# Reading a Barrel Surface: An Arginine, a Nonpolar Strand and a Tyrosine Loop

The most distinctive residue of this site is an arginine on a target helix. Its long side chain offers a surface for packing, and its positive charge invites an acidic partner. It belongs to a Stress-response A/B barrel domain-containing protein from a Verrucomicrobiota bacterium; the sequence shown may be one domain of it. The binder is a minibinder of 63 residues.

Target sequence: MKQILPLLLLFATLTLRAQEPGSDGKIMLTVIMRHDESKTLDEIDDHLEKTGFRKNFPPPGVDIVSYHIVMGLGHIITLRLPPDKLREVNLAFAHGVWGAFRTEFYPTYDYLQLFYDLKQKDAQSGSKDRSEKESEREGQPTPSETPSPTKKAHRKNSQ

Starting binder sequence: DLDATEEELENFEKKYPEIVEKMKKMLEVYEGDDSGFARKFKRRVRAGIRLLAKLYAILDAGQ

Computed backbone of the complex, before any changes:
């Protein structure tokens, strides 16, 4: 088939663009909702039903990535959206939940891929047998005693 | 220290322009908005740019 070569080129270009869909121009936003402590849960539920928040949220083009109730903190909602929807989302919360909740809005970065990239870097620096056999033969030292400046501080403080 | 150097910020913008562009678009949405809400949000975006510049500098260290 004379199309084998064009198919391979198309496949190669698709792999070079493997950063989709994470590079679709969308941003992430986290909204923290704290209920008004002067209201009962029934009053909060009635408020949300009256405003239609649960029926209407999220607006079109806005995705809910996660929605958690964090005991002791409140509702934590992470959204994914085009930046030009930010004001619409602000209004959706104002109209939908104000009077029953207070809200705060935090620009959010999806750190997961970067976290795994850093994790892999740490694992590779500890497991390079060729480099270690050539330079560091003295008593199989523990490489963890000389970590990078930033990682040493983070790892020691996490106990 | 959490602050990125000027060099780290320049390298971040050069190497990861798609991330920087998305974050700058969030600033553009609130351009000219002096409300307490908008100022606080823009401040958080700018702090996020510096934090990410530092994190990516750590990732890229030891070229």

The arginine is Arg87. In the starting model, the binder's Val29 and Tyr30 pack against it and Asp33 forms a salt bridge with it. Beside it lies a nonpolar patch made of the target's Leu29, Leu86, Phe105 and Pro107. Further along come Tyr109, in a loop, and a helix running from Leu114 to Asp122. The binder covers this surface with its helices 2 and 3. The structures and the outcomes of all the steps below are computed, not measured, and the binding effects would need experiments to confirm them.

Each step changes one or two binder residues in the best design so far, called the template.

## The nonpolar strand patch and the C-terminal turn

The first step combines two mutations: leucine in place of Phe41, in helix 3, and tyrosine in place of Ala61, in the C-terminal tail. The pair ranks worse, so the starting design remains the template. Phe41 packs on the target's Leu29, Leu86, Phe105 and Pro107, whereas Leu41 keeps only Pro107. Tyr61 retains the backbone hydrogen bond to Lys121 that Ala61 makes, but its side chain adds no contact. The loss of aromatic surface at position 41 may be the cause, though the pair leaves this unproven.

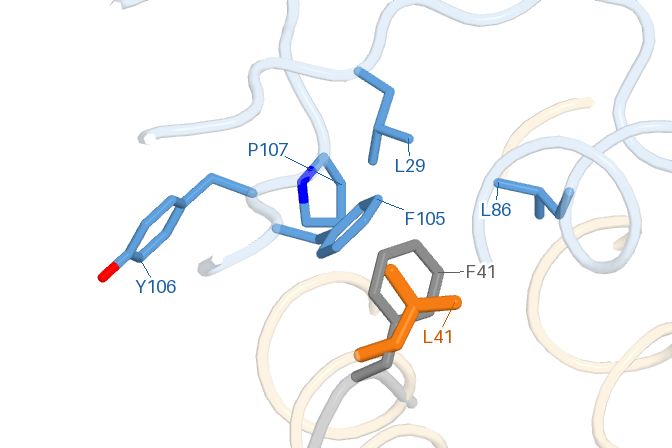
Leucine in place of Phe41 (old side chain gray, new one orange), near the target's Leu29, Leu86, Phe105, Tyr106 and Pro107 (blue). In every panel, a dashed line is a polar contact in that particular model; a bond that most other predictions lack is treated as absent in the text.

The next step places lysine in place of Glu18, in helix 2, and tyrosine in place of Ile58, near the end of helix 3. This double mutant is predicted to bind more tightly and becomes the new template. Glu18 has no steady partner, while Lys18 packs on Ser23. Ile58 offers only a backbone hydrogen bond to Lys121; Tyr58 keeps it, packs on Leu118 and Lys121, and hydrogen-bonds to Asp122. Tyrosine probably suits this mixed surface because it is both aromatic and polar, but the two mutations are not separated.

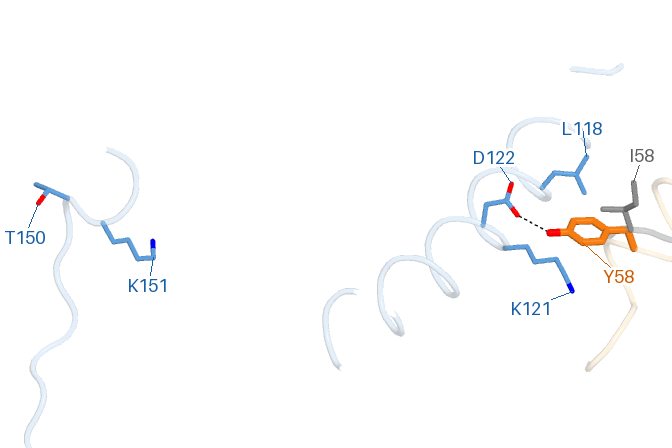
Tyrosine in place of Ile58, near the target's Leu118, Lys121, Asp122, Thr150 and Lys151.

## From the glycine loop to the acidic helix

Now the mutations are glutamine in place of Lys22, in helix 2, and glutamate in place of Ala61. By the score the result is level with the template, which stays in place. Lys22 packs on Gly25, Lys26 and Ile27, and its side chain hydrogen-bonds to the backbone of Lys26. Gln22 keeps Gly25 and Ile27 but loses the rest. Glu61 preserves the backbone hydrogen bond to Lys121. Val29 gains packing on Pro83, which may offset part of the loss.

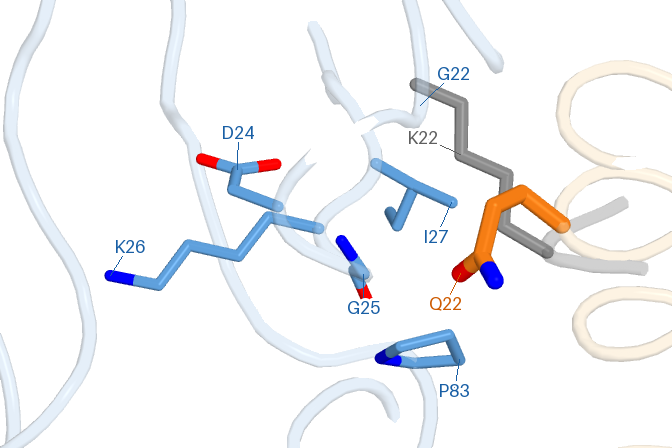
Glutamine in place of Lys22, near the target's Gly22, Asp24, Gly25, Lys26, Ile27 and Pro83.

Two leucines of helix 3 change in the following step: isoleucine in place of Leu52 and glutamate in place of Leu59. The variant is inferior by the score, by a wide margin, and is set aside. Ile52 still packs on Tyr109. Leu59 packs on Asp117 and Leu118 and has a backbone hydrogen bond to Lys121; Glu59 loses that bond and brings a negative charge close to Asp117. Tyr58 also loses its hydrogen bond to Asp122. Charge repulsion is a likely contributor, although Ile52 may share the blame.

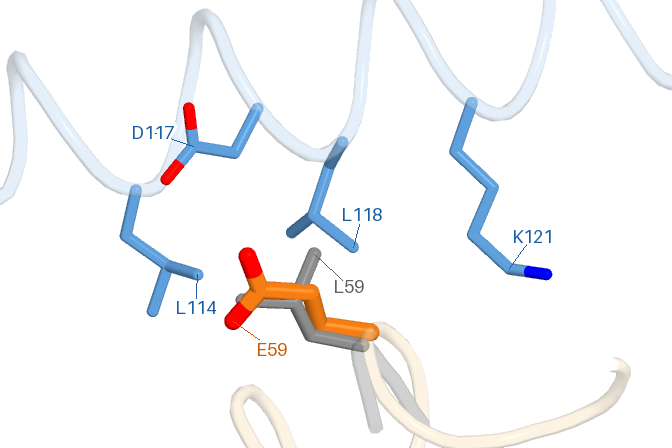
Glutamate in place of Leu59, near the target's Leu114, Asp117, Leu118 and Lys121.

In helix 2, leucine in place of Lys22 is paired with arginine in place of Val29. The double mutant is expected to be a much weaker binder, and the template is unchanged. Leu22 packs on Gly22, Gly25, Lys26 and Pro83, so contact there is not lacking. Val29 packs on Leu86 and Arg87; Arg29 touches Asp84 and Leu86 but sets its positive charge close to Arg87. Tyr30 loses its hydrogen bond to Asn90. Repulsion between the two arginines may explain much of this, though Leu22 cannot be cleared.

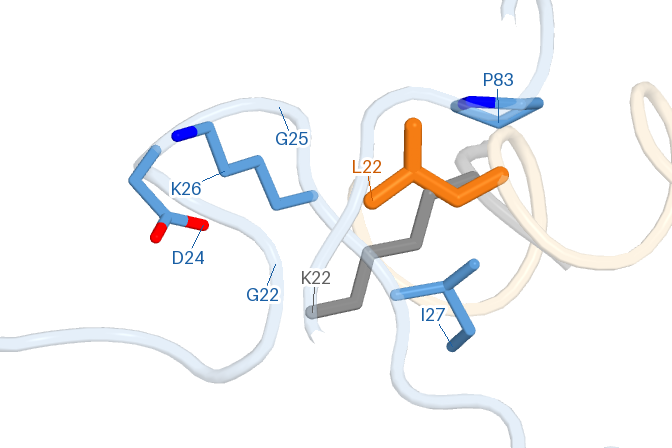
Leucine in place of Lys22, near the target's Gly22, Asp24, Gly25, Lys26, Ile27 and Pro83.

## The tyrosine loop and the Phe105 strand

A single mutation follows, histidine in place of Tyr56, in helix 3. It ranks worse than the template and is not carried forward. Tyr56 hydrogen-bonds to the target's Tyr109 and packs on Leu114. His56 keeps the packing but not the hydrogen bond, and Leu59 loses its backbone bond to Lys121. Histidine's smaller, more polar ring is probably a poorer match for Leu114.

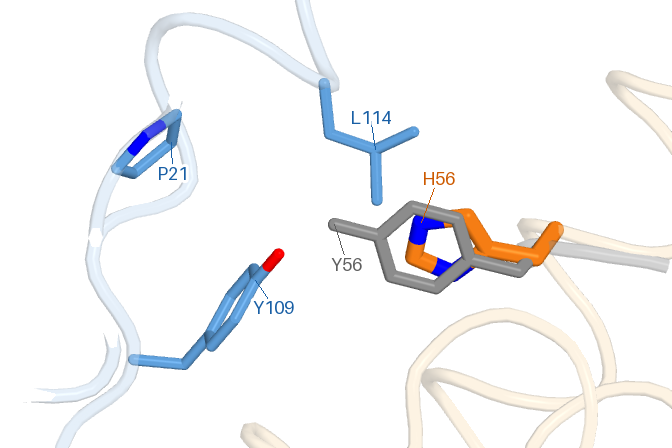
Histidine in place of Tyr56, near the target's Pro21, Tyr109 and Leu114.

Next, methionine in place of Phe37 joins phenylalanine in place of Leu59, both in helix 3. The pair is predicted to bind far more weakly, and the template stands. Phe37 packs on Asn90 and Phe105, but Met37 makes only marginal contact with either. Phe59 reaches Leu114, Asp117 and Leu118, yet the backbone hydrogen bond to Lys121 disappears. Losing the aromatic ring at position 37 may matter, but the effect cannot be divided between the two.

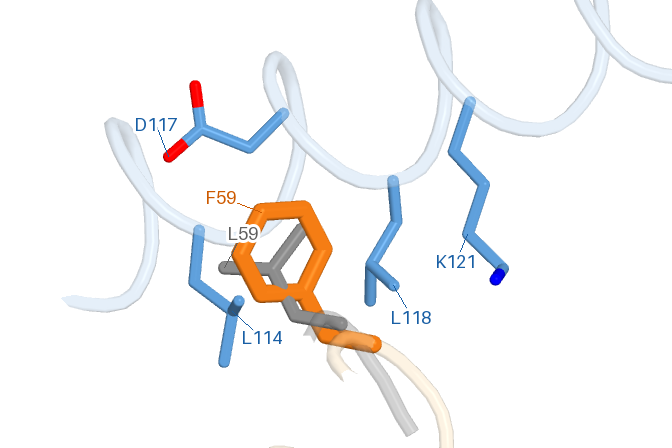
Phenylalanine in place of Leu59, near the target's Leu114, Asp117, Leu118 and Lys121.

Leucine in place of Phe41 returns, this time with alanine in place of Val45, one helical turn further on. By the score this version is far inferior, and it is dropped. Leu41 again holds only Pro107, and Ala45 hardly meets that proline, on which Val45 packs. Tyr56 gains packing on Tyr109, while Tyr30 loses its hydrogen bond to Asn90. Both replacements are smaller, which probably leaves the nonpolar patch less well covered.

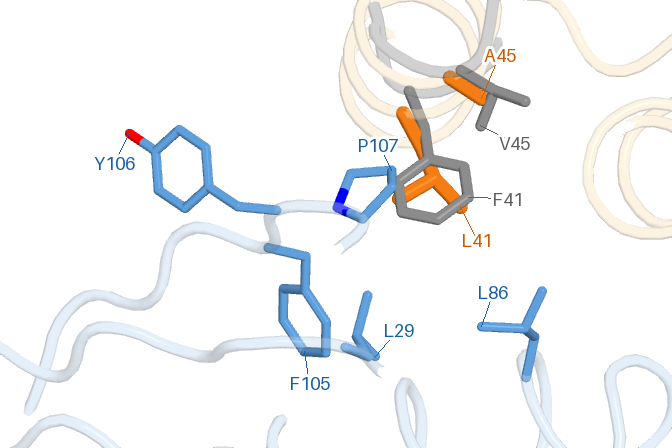
Leucine in place of Phe41 and alanine in place of Val45, near the target's Leu29, Leu86, Phe105, Tyr106 and Pro107.

Position 56 is then tested alone again, with arginine in place of Tyr56. The variant is expected to be a weaker binder, so the template keeps Tyr56. The listed contacts do not explain this: Arg56 still hydrogen-bonds to Tyr109 and packs on Leu114. One possibility is that a charged chain suits Leu114 less well than a large aromatic ring.

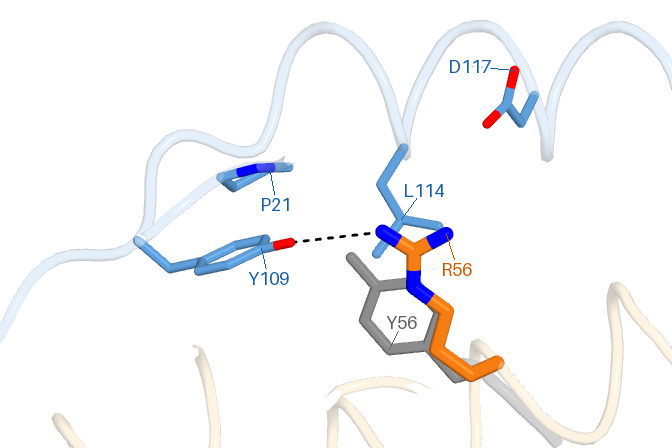
Arginine in place of Tyr56, near the target's Pro21, Tyr109, Leu114 and Asp117.

## Ser23, Pro107 and the packing on Tyr109

Glutamate in place of Lys18, which restores the starting residue, is combined with serine in place of Val45. Together they rank worse, and the template holds. Glu18 loses the packing on Ser23 and finds no steady partner. Ser45 scarcely meets Pro107, and Tyr30 loses its bond to Asn90. Serine is smaller and more polar than valine, a likely handicap beside proline, but the share owed to Glu18 is unknown.

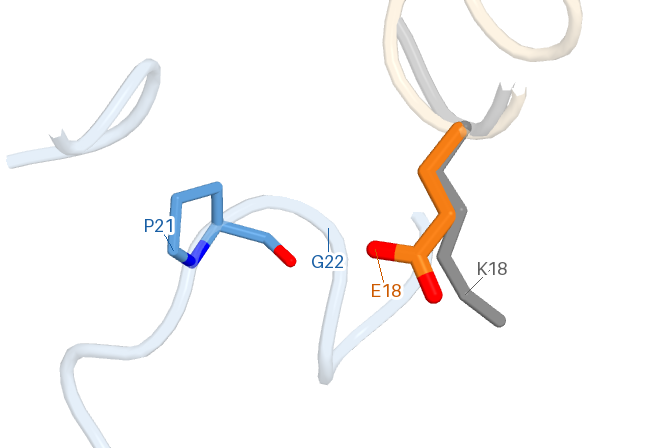
Glutamate in place of Lys18, near the target's Pro21 and Gly22, with the old binder laid onto the new pose.

The next pair is glutamate in place of Lys22 and lysine in place of Leu52. It is predicted to bind much more weakly and goes no further. Lys22 has its contacts along the glycine loop, and Leu52 packs on Tyr109. For the new residues the model gives no placement reliable enough to read contacts from. Replacing nonpolar Leu52 with a charged residue is a plausible problem, but the pair does not isolate it.

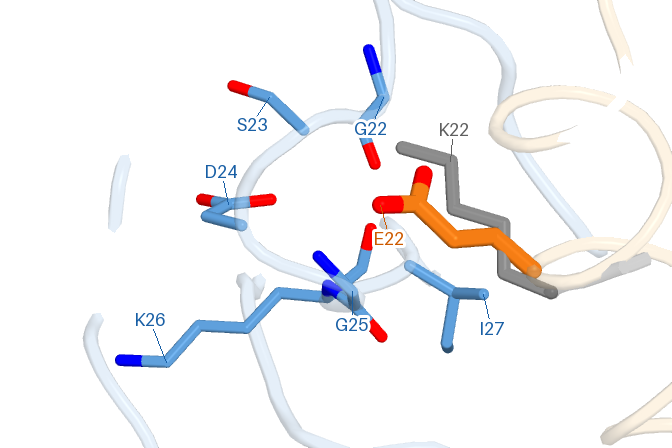
Glutamate in place of Lys22, near the target's Gly22, Ser23, Asp24, Gly25, Lys26 and Ile27, with the variant laid onto the earlier design's pose.

Valine in place of Leu52 tests that position by itself. It is inferior by the score, and Leu52 remains in the template. Val52 still packs on Tyr109, but Ile19 no longer does, and Tyr58 loses its packing on Leu118 and Lys121. Leu59 gains Leu114 in exchange. Valine is smaller than leucine and probably fills this spot less well.

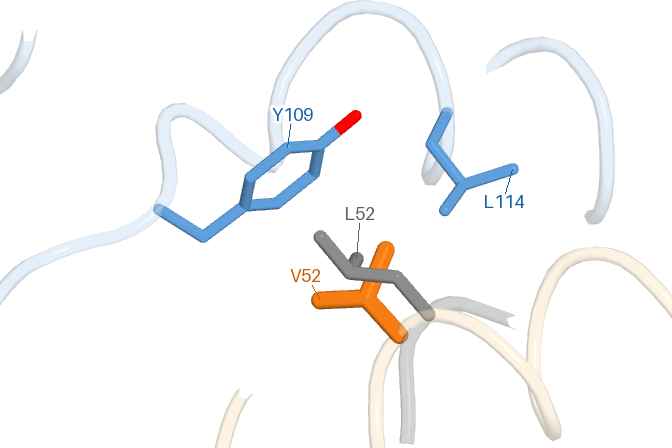
Valine in place of Leu52, near the target's Tyr109 and Leu114.

## Arg87, Asn90 and the ends of the helices

At the arginine, a single mutation puts serine in place of Tyr30, in helix 2. The variant ranks far worse, and the template is retained. Tyr30 packs on Leu86 and Arg87 and hydrogen-bonds to Asn90; Ser30 has no steady contact at all. Nearby, Met26 loses Leu86 and Val29 loses its backbone hydrogen bond to Arg87. Serine is probably just too small to replace the tyrosine.

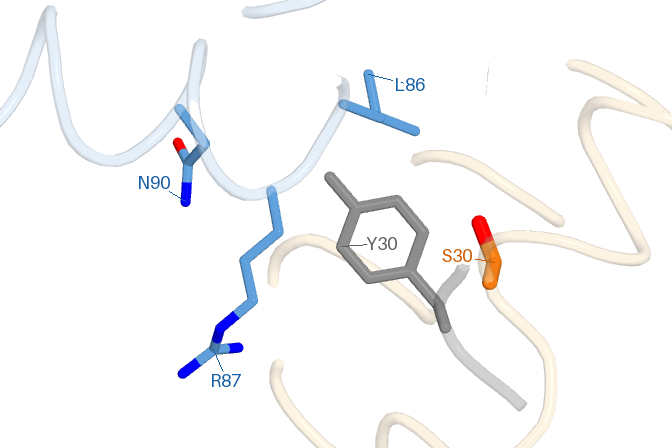
Serine in place of Tyr30, near the target's Leu86, Arg87 and Asn90.

Both phenylalanines of helix 3 are then changed, with leucine in place of Phe37 and leucine in place of Phe41. The double mutant is expected to be a weaker binder, and the template does not change. Leu37 still packs on Asn90 and Phe105, while Leu41 keeps only Pro107 of its four partners. The loss of aromatic surface is a reasonable explanation, with the contacts pointing more to position 41.

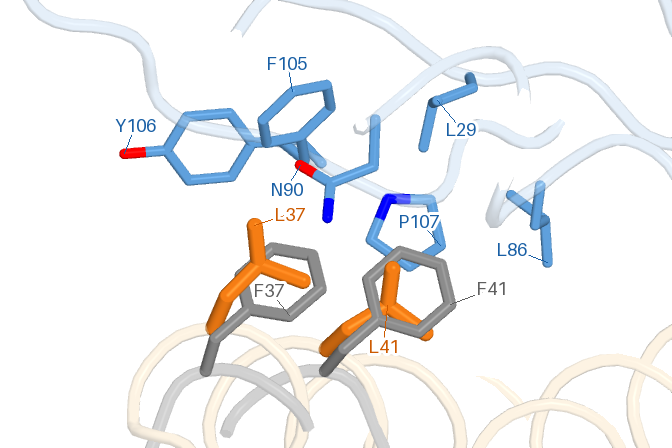
Leucine in place of Phe41 and of Phe37, near the target's Leu29, Leu86, Asn90, Phe105, Tyr106 and Pro107.

Valine in place of Phe41 is next joined by aspartate in place of Tyr58. This pair is predicted to bind far more weakly, and it too is left behind. Val41 only grazes Pro107. Asp58 forms a salt bridge with Lys121 but gives up Leu118 and Asp122, and the backbone hydrogen bonds to Lys121 from positions 58, 59 and 61 all vanish. One new ion pair probably cannot repay the loss of two aromatic side chains.

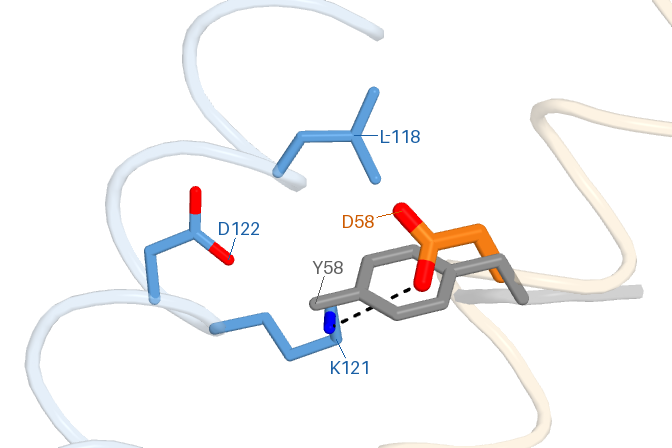
Aspartate in place of Tyr58, near the target's Leu118, Lys121 and Asp122.

Proline in place of Lys22 is a single mutation in helix 2. It ranks better and becomes the template. The contacts do not account for the gain: Lys22 packs on Gly25, Lys26 and Ile27 and hydrogen-bonds to the backbone of Lys26, whereas Pro22 packs on Gly25 alone.

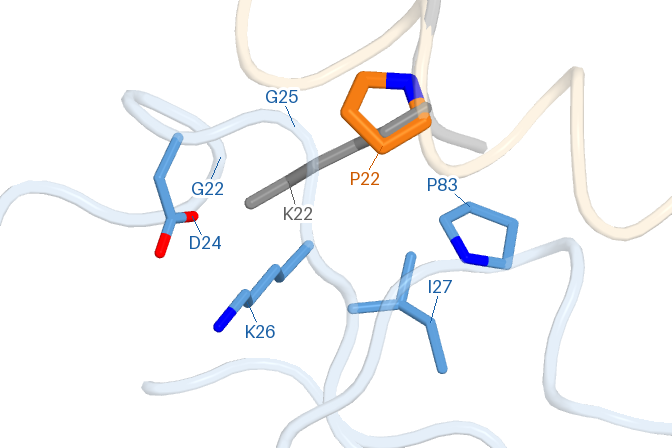
Proline in place of Lys22, near the target's Gly22, Asp24, Gly25, Lys26, Ile27 and Pro83.

## What this target wants from a binder

That last template is the best design overall. It differs from the start by Lys18, Pro22 and Tyr58, and it ranks far better.

Final binder sequence: DLDATEEELENFEKKYPKIVEPMKKMLEVYEGDDSGFARKFKRRVRAGIRLLAKLYAYLDAGQ

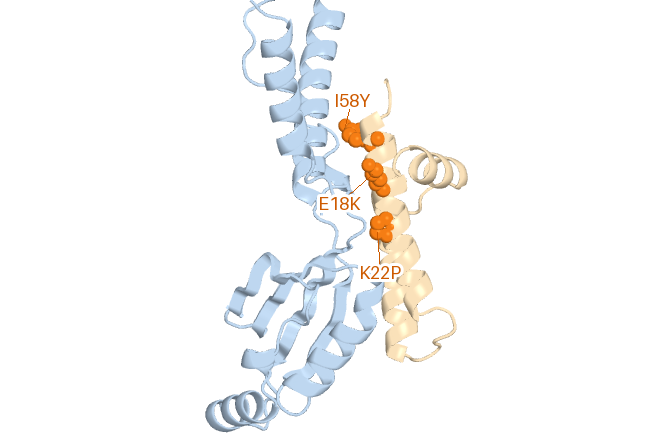
The whole final complex, with the target pale blue, the binder pale orange, and Lys18, Pro22 and Tyr58 as orange spheres.

The predictions favor a large aromatic residue wherever the surface mixes nonpolar and polar groups. The clearest case is Tyr30, which covers Leu86 and Arg87 and bonds to Asn90; serine there, tested alone, ranks far worse. Tyr56, between Tyr109 and Leu114, is also best left as it is, since histidine and arginine each rank worse alone. Tyr58 looks favorable beside Leu118, Lys121 and Asp122, but it was only ever tested with a partner.

On the nonpolar patch, the models favor phenylalanine at 37 and 41 and valine at 45. Every variant with a smaller or more flexible residue there ranks worse, though always as part of a pair. Leu52 should stay against Tyr109, as even valine is predicted to weaken binding.

Charge needs care. Asp33 complements Arg87, while Arg29 beside Arg87 and Glu59 beside Asp117 both appear in pairs predicted to be much weaker. At position 22, proline is favored, glutamine with Glu61 changes little, and the leucine and glutamate pairs fare badly, so a count of contacts is a poor guide there.